Q: The target is aryl-sulfate sulfotransferase from Pseudomonadota: MCQIFTSAAPDLYASRARAIRLSGVATSLRLENIYWQALEEIGARDGLSVPQLVSRLHDELEQAGTLGDRANFTSFLRVTCTRYLQLQLQGLIPASPEVPIRTLDASAVLAGERRHAQRRQDKCSSRMDAARAA

The starting binder is a nanobody: EVQLVESGGGLVQAGGSLRLFCAASGFTFSNREIAWLRQAPGKRREWVALIYGEVLKTYADSVKDRFTISRDNAKNTVSLQMNSLKPEDTAIYFCARQEGRRAELWGQGTQVTVSS

The two are predicted to dock like this:
């Protein structure tokens, strides 16, 4: 087994509860510190504190009618952190912190994400056709 | 040697247009993150526009809808079309190649001066 994964600093996966006001209600949210760190980076790119970012995401989900309960919201936050890193690796969100996320063309980013997801599906179907077609 | 060279700067009246060019030697621009940045007198360098991924582009709020970044892979150049110029656009403009979180390769810059 690879020591790279088993030697992670314990603080990264230690969980921490933070009080954040959501729709005017003080709400306790618990996430592992690695996710709080990712949310801090995401928010900072747009000049938002973590509470501001989280509250805005919650409001947008409520307005879209896609938010279930609080457990679904913390799952959404963890997924958002992972998607942020994935989108950077895919070249869909630039890594430079000087480029705010709000300036990006959301439709183009989401279209690119769908294309990458299709490529993963083709690989999982195990044809290796992309490697041979090159 | 790996280099970036900016050109196309000059003096223009407010409301006018200029087109800046960035030429690369020693590497190709295709699939690279290439930024335009600018530095006005007494101010920190600020990001202006970025071309990244295959065709993705994004702009600082102050220049959106007035500036257009483009890449010509055949000529190995990136350009910045600047329309409706304002005195506030006066700066030295730099082309930079992004390496992860930082711009690691820079040109010498080209001066743009917009008179009122």
């Amino acid at each position: 087994m690879c020591q790279i994964f088993t030697s992670a600093a314990p603080d990264l996966y230690a969980s921490r509860a933070r009080a954040i006001r959501l729709s005017g209600v003080a709400t306790s949210l618990r996430l592992e510190n690695i996710y709080w760190q990712a949310l801090e980076e995401i928010g900072a790119r747009d000049g938002l504190s973590v509470p501001q970012l989280v509250s805005r995401l919650h409001d947008e989900l409520e307005q879209a009618g896609t938010l279930g309960d609080r457990a679904n919201f913390t799952s959404f936050l963890r997924v958002t952190c992972t998607r942020y890193l994935q989108l950077q690796l895919q070249g869909l969100i630039p890594a430079s912190p000087e480029v705010p996320i709000r300036t990006l063309d959301a439709s183009a980013v989401l279209a690119g994400e769908r294309r990458h997801a299709q490529r993963r599906q083709d690989k999982c179907s195990s044809r290796m056709d992309a490697a041979r077609a090159a | 040697e790996v280099q970036l060279v900016e050109s196309g700067g000059g003096l223009v009246q407010a409301g006018g247009s200029l087109r800046l060019f960035c030429a690369a030697s020693g590497f190709t621009f295709s699939n690279r993150e290439i930024a335009w940045l600018r530095q006005a007198p007494g101010k920190r360098r600020e990001w202006v526009a970025l071309i990244y991924g295959e065709v993705l582009k994004t702009y600082a709020d102050s220049v959106k809808d007035r500036f257009t970044i483009s890449r010509d892979n055949a000529k190995n150049t990136v350009s910045l079309q600047m329309n409706s110029l304002k005195p506030e656009d006066t700066a030295i403009y730099f082309c930079a190649r992004q390496e992860g979180r930082r711009a690691e390769l820079w040109g010498q810059g080209t001066q743009v001066t917009v008179s009122s």

A: All structures and outcomes here are computed predictions, and none has been confirmed by experiment.

Q: With each chain numbered sequentially, what do Leu50→Asp and Arg101→Lys do for the binder?

A: Predicted affinity is about unchanged, so the parent stays. In CDR2, Leu50 rests against target Pro94, whereas Asp50 meets target Val99. In CDR3, Lys101 keeps arginine's salt bridge to target Glu41 but loses its contact with Pro97. Binder Glu33 gains hydrogen bonds to the target backbone, so gains and losses may cancel.

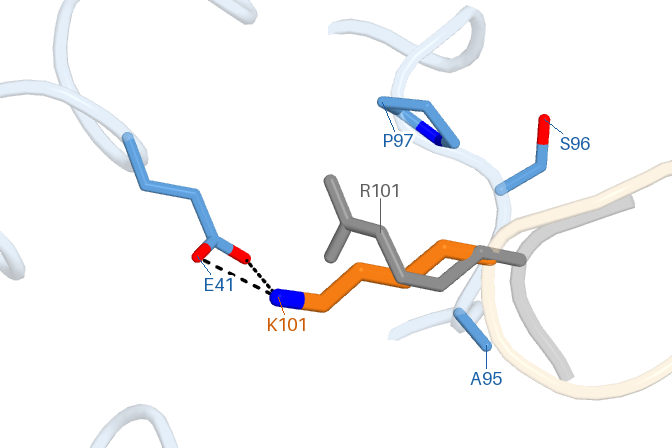
Arg101→Lys near target Glu41 and Pro97, with the old side chain gray, the new one orange and target residues blue. In every panel, a dashed line is a polar contact in that particular model; some don't hold up in repeat predictions, and the text doesn't count them.

Q: What about Tyr52→Phe with Thr58→Lys?

A: Predicted affinity falls sharply. The parent's Tyr52 and Thr58, both in CDR2, hydrogen-bond to target Leu92 and Thr103, respectively. Removing their hydroxyls may be costly, but the variant cannot be placed reliably, so its contacts are unknown.

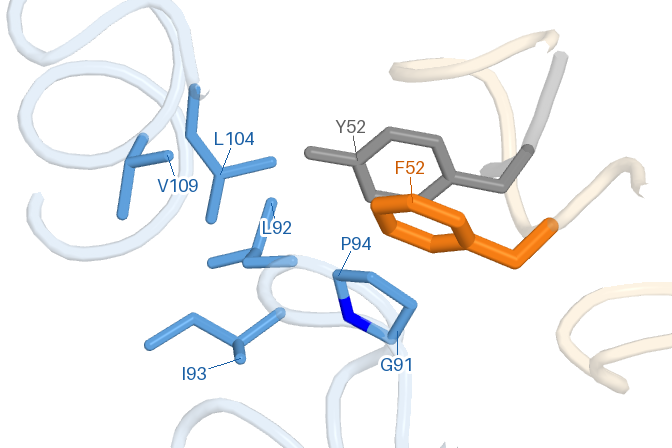
Tyr52→Phe beside the target loop from Gly91 to Pro94.

Q: And Glu104→Asp?

A: This edit is predicted to strengthen binding, and the variant becomes the parent. It shortens a CDR3 side chain while keeping its charge. Neither residue touches the target consistently, so the contacts do not explain the gain.

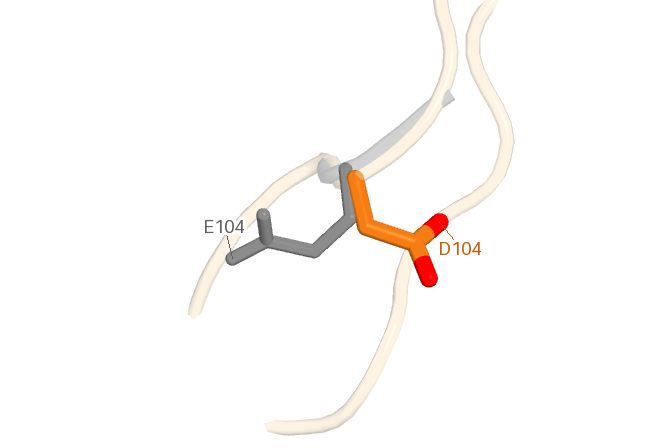
Glu104→Asp, with no target residue close enough to draw.

Q: How does Arg101→Asn fare?

A: Predicted affinity falls. Arginine's salt bridge to target Glu41 disappears, and the short, neutral asparagine only grazes target Ala95, Ser96 and Pro97. This position probably needs reach and a positive charge.

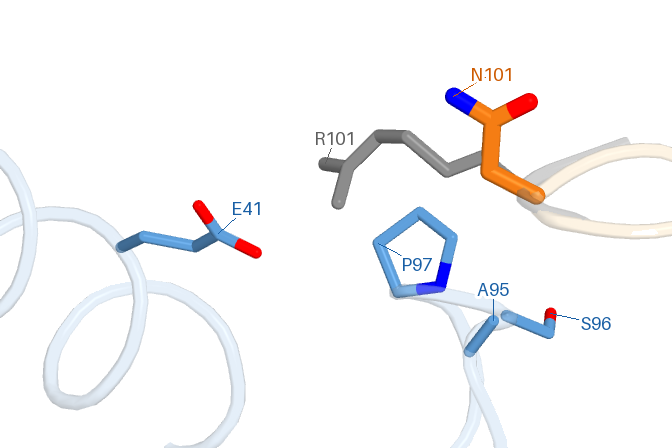
Arg101→Asn with target Glu41, Ala95, Ser96 and Pro97.

Q: What happens with Leu50→Tyr?

A: It is predicted to weaken binding. Tyrosine keeps leucine's contact with target Pro94 and adds Ser96 and Val99. Binder Trp47 gains target Glu98 but loses Thr103, and binder Glu54 forms a salt bridge with target Arg119. The bulky ring may shift the fit, which would explain why extra contacts do not help.

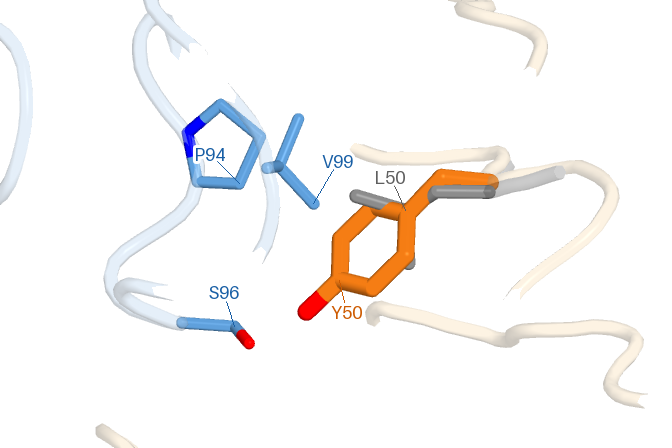
Leu50→Tyr among target Pro94, Ser96 and Val99.

Q: What of Gln98→Tyr together with Arg101→Lys?

A: Predicted affinity rises, and both edits carry forward. In CDR3, Gln98 only brushes target Ser96, while Tyr98 lies against it and hydrogen-bonds to target Glu98. Lys101 preserves the bridge to target Glu41, and binder Glu33 gains hydrogen bonds to target Ala95 and Ser96. Closer engagement of this loop plausibly helps, though neither edit can be credited alone.

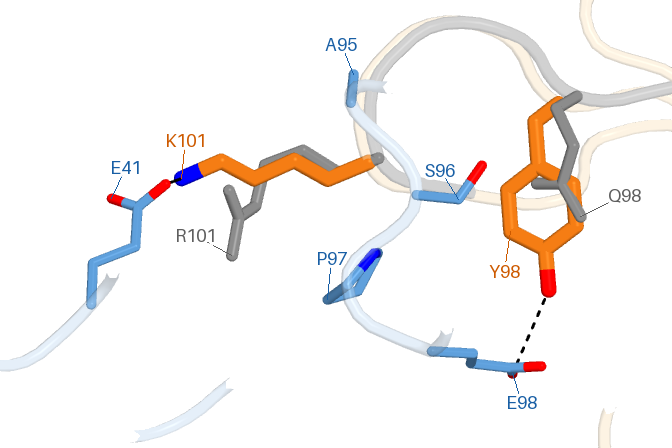
Gln98→Tyr and Arg101→Lys with target Glu41, Ser96 and Glu98.

Q: What does Lys101→Phe do?

A: It is predicted to weaken binding greatly. The ring touches target Ala95 but cannot replace lysine's salt bridge to Glu41, and binder Glu33 loses its bond to the side chain of target Ser96. As with asparagine, the missing charge is a likely cause.

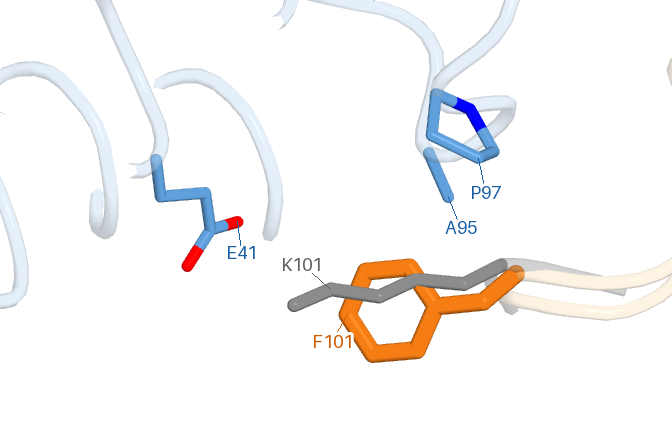
Lys101→Phe near target Glu41, Ala95 and Pro97.

Q: And Glu33→Met, in CDR1?

A: Predicted affinity falls. Methionine still rests on target Pro94 but lacks glutamate's hydrogen bonds to Ala95 and Ser96. The bridge from binder Lys101 to target Glu41 also goes, suggesting that the carboxylate helps hold neighboring contacts in place.

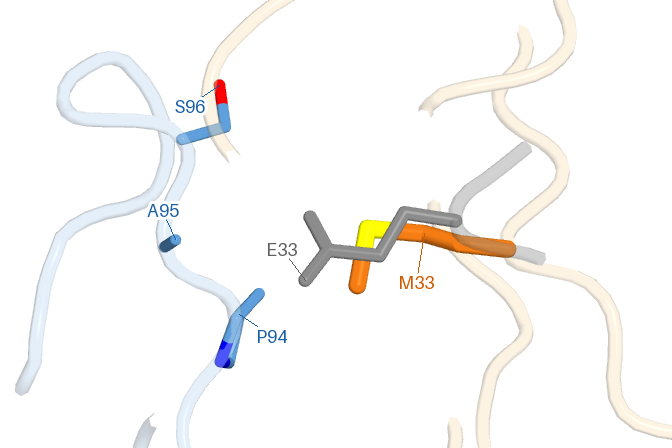
Glu33→Met beside target Pro94, Ala95 and Ser96.

Q: How about Leu50→Ile, Glu54→Lys and Leu56→Met?

A: Together these CDR2 edits are predicted to strengthen binding, giving a new parent. Met56 keeps leucine's contact with target Leu92 and also reaches Ala108 and Val109 on a helix. Ile50 retains target Val99 but gives up Pro94, and binder position 54 makes no lasting contact before or after. Binder Glu33 and Tyr98 lose hydrogen bonds to target side chains. Methionine's flexible reach across a hydrophobic patch may outweigh those losses, but its effect is not isolated.

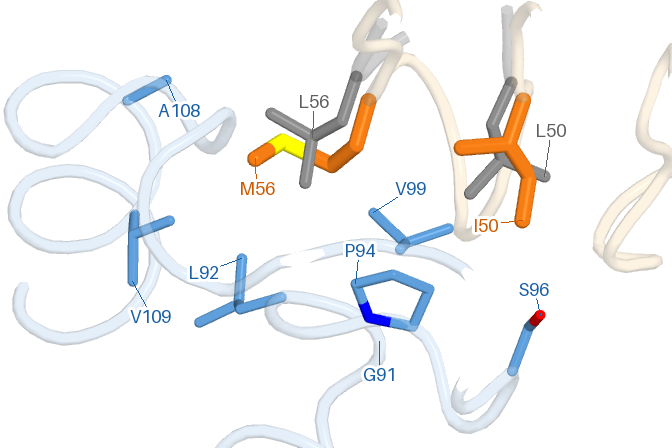
Leu56→Met and Leu50→Ile with target Leu92, Pro94, Val99, Ala108 and Val109.

Q: What comes of Glu33→Gly, Tyr52→Asp and Tyr98→His?

A: Predicted affinity falls steeply, and no trustworthy arrangement of the complex emerges. In the parent, these residues line the target loop between Gly91 and Glu98. Shrinking them all probably removes much of that grip, though their shares cannot be separated.

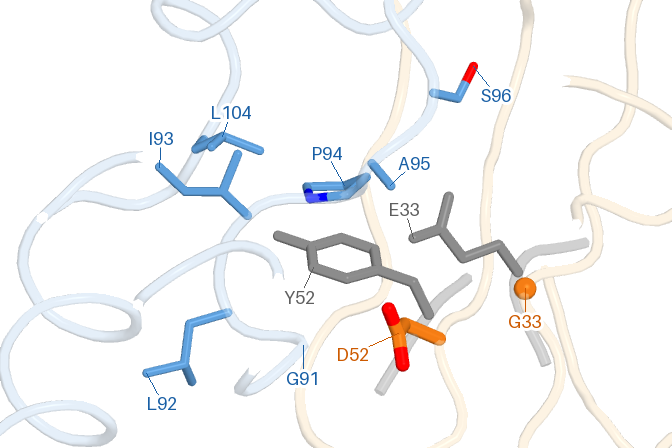
Tyr52→Asp and Glu33→Gly along target Gly91 to Ser96.

Q: And Glu33→Lys, Thr58→Lys and Gly100→Ala?

A: The combination is predicted to weaken binding severely. In the parent, Glu33 bonds to the backbone of target Ala95 and Ser96, Gly100 skims those same residues, and Thr58 bonds to target Thr103. Long, positive lysines may suit neither hydrogen-bonding site, but the variant's placement is too uncertain to tell.

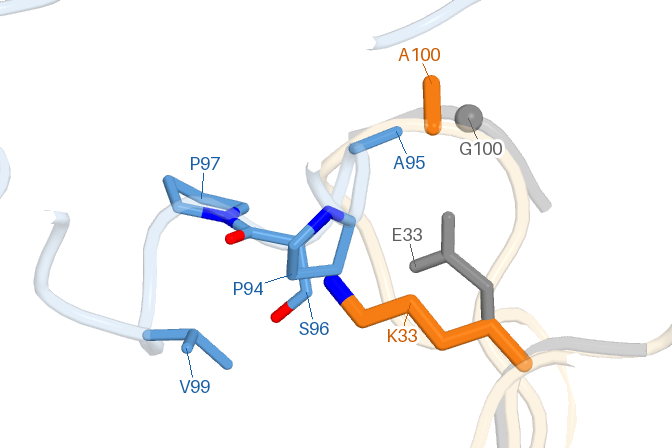
Glu33→Lys and Gly100→Ala, laid onto the parent's pose, near target Pro94 to Pro97.

Q: What about Tyr52→Met with Thr58→Ala?

A: Predicted affinity falls. Methionine covers target Gly91 through Pro94 as tyrosine does, but without the hydrogen bond to the Leu92 backbone. Alanine loses threonine's bonds to target Thr103 and hardly reaches the surface. Binder Glu33 and Met56 also shed contacts, although Tyr98 regains its bond to target Glu98. Nonpolar contact alone seems insufficient for this pair of positions.

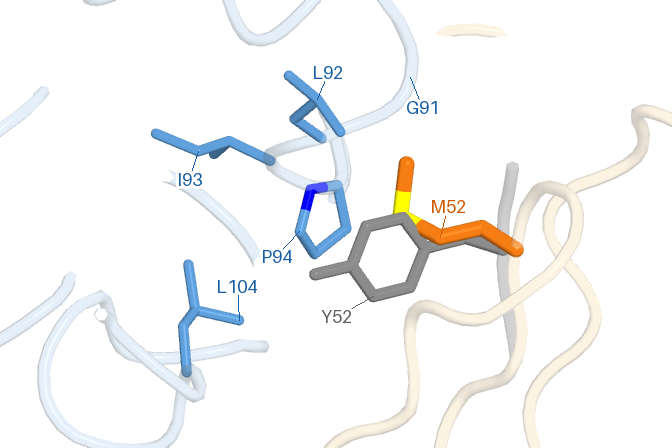
Tyr52→Met with target Gly91 to Pro94 and Leu104.

Q: How do Ile50→Leu, Lys101→Arg and Ala103→Leu fare?

A: They are predicted to weaken binding. Leu50 adds target Pro94 to its Val99 contact, Arg101 keeps the bridge to target Glu41, and binder position 103 in CDR3 has no stable contact either way. Binder Trp47 loses target Glu98, while binder Glu33 and Tyr98 regain hydrogen bonds. These contacts offer no clear reason for the decline.

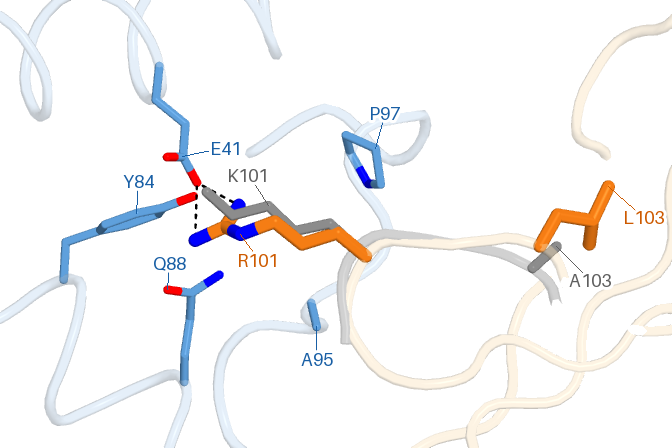
Lys101→Arg and Ala103→Leu with target Glu41, Tyr84 and Gln88.

Q: What do Tyr98→Ile and Gly100→Pro do?

A: They bring a large fall in predicted affinity. Ile98 keeps tyrosine's contact with target Ser96 but loses Glu98. Gly100 lightly touches target Ala95 and Ser96, and Pro100 only Ala95. These changes look small for such a drop, so proline may also be constraining the shape of CDR3.

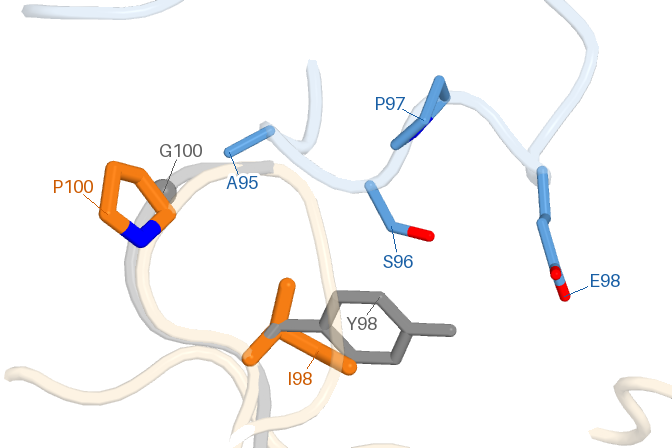
Tyr98→Ile and Gly100→Pro beside target Ala95 to Glu98.

Q: And Tyr52→His with Tyr59→Arg?

A: Predicted affinity falls far below the parent's. Of tyrosine's contacts along the target loop, His52 keeps only Gly91, and the backbone hydrogen bond is gone. Binder Met56 gains target Pro94 but leaves Ala108 and Val109. Position 59 in CDR2 just grazes target Thr103 either way, so the contacts point toward position 52 without proving it responsible.

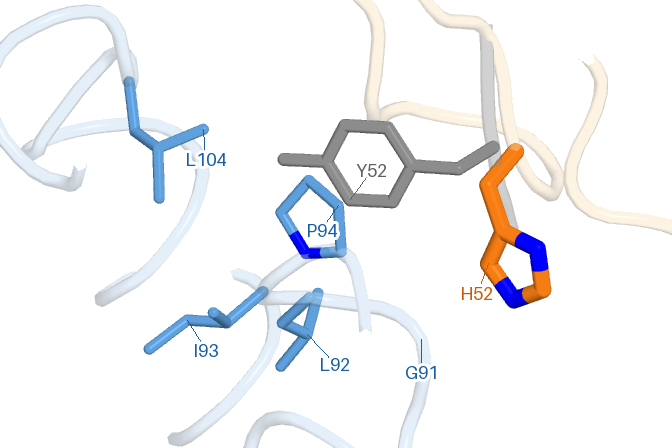
Tyr52→His near target Gly91, Leu92, Ile93 and Pro94.

Q: Which design is best overall?

A: It carries Leu50→Ile, Glu54→Lys, Leu56→Met, Gln98→Tyr, Arg101→Lys and Glu104→Asp. Its predicted affinity is far above the starting design's, with moderate confidence in the modelled interface.

Its sequence is: EVQLVESGGGLVQAGGSLRLFCAASGFTFSNREIAWLRQAPGKRREWVAIIYGKVMKTYADSVKDRFTISRDNAKNTVSLQMNSLKPEDTAIYFCARYEGKRADLWGQGTQVTVSS

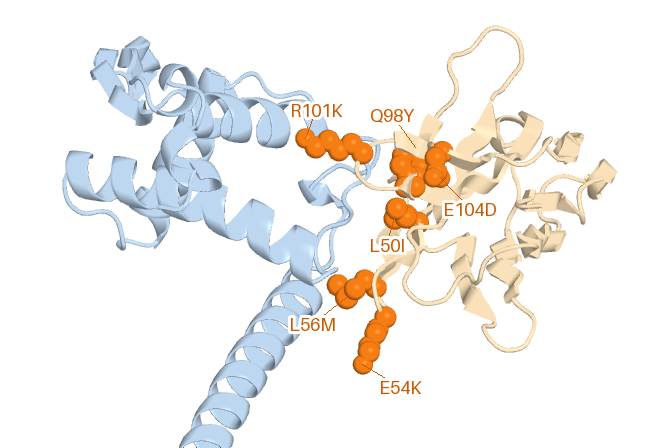
The final complex, with the target pale blue, the binder pale orange and side chains that differ from the start as orange spheres.

Q: What does this target want from a binder?

A: The predictions favor a binder that follows the target from Gly91 to Leu104, combining hydrophobic contact with backbone hydrogen bonds. Single edits give the clearest preferences: lysine or arginine at binder position 101 to pair with target Glu41, and glutamate at 33 to bond with target Ala95 and Ser96. Aspartate is also favored at binder position 104, for no evident reason.

Combined edits support, less directly, binder Tyr52 and Thr58 for packing and hydrogen bonding, Met56 for the hydrophobic patch, and Tyr98 against the loop. The binder's framework adds Trp47 against target Val99 and Pro100, and Asp61 paired with target Arg102, though neither is varied.

The predictions disfavor a neutral residue at binder position 101, methionine at 33 and a bulky ring at 50. Every variant that replaces Tyr52, Thr58 or Gly100 also loses predicted affinity, though always alongside other edits.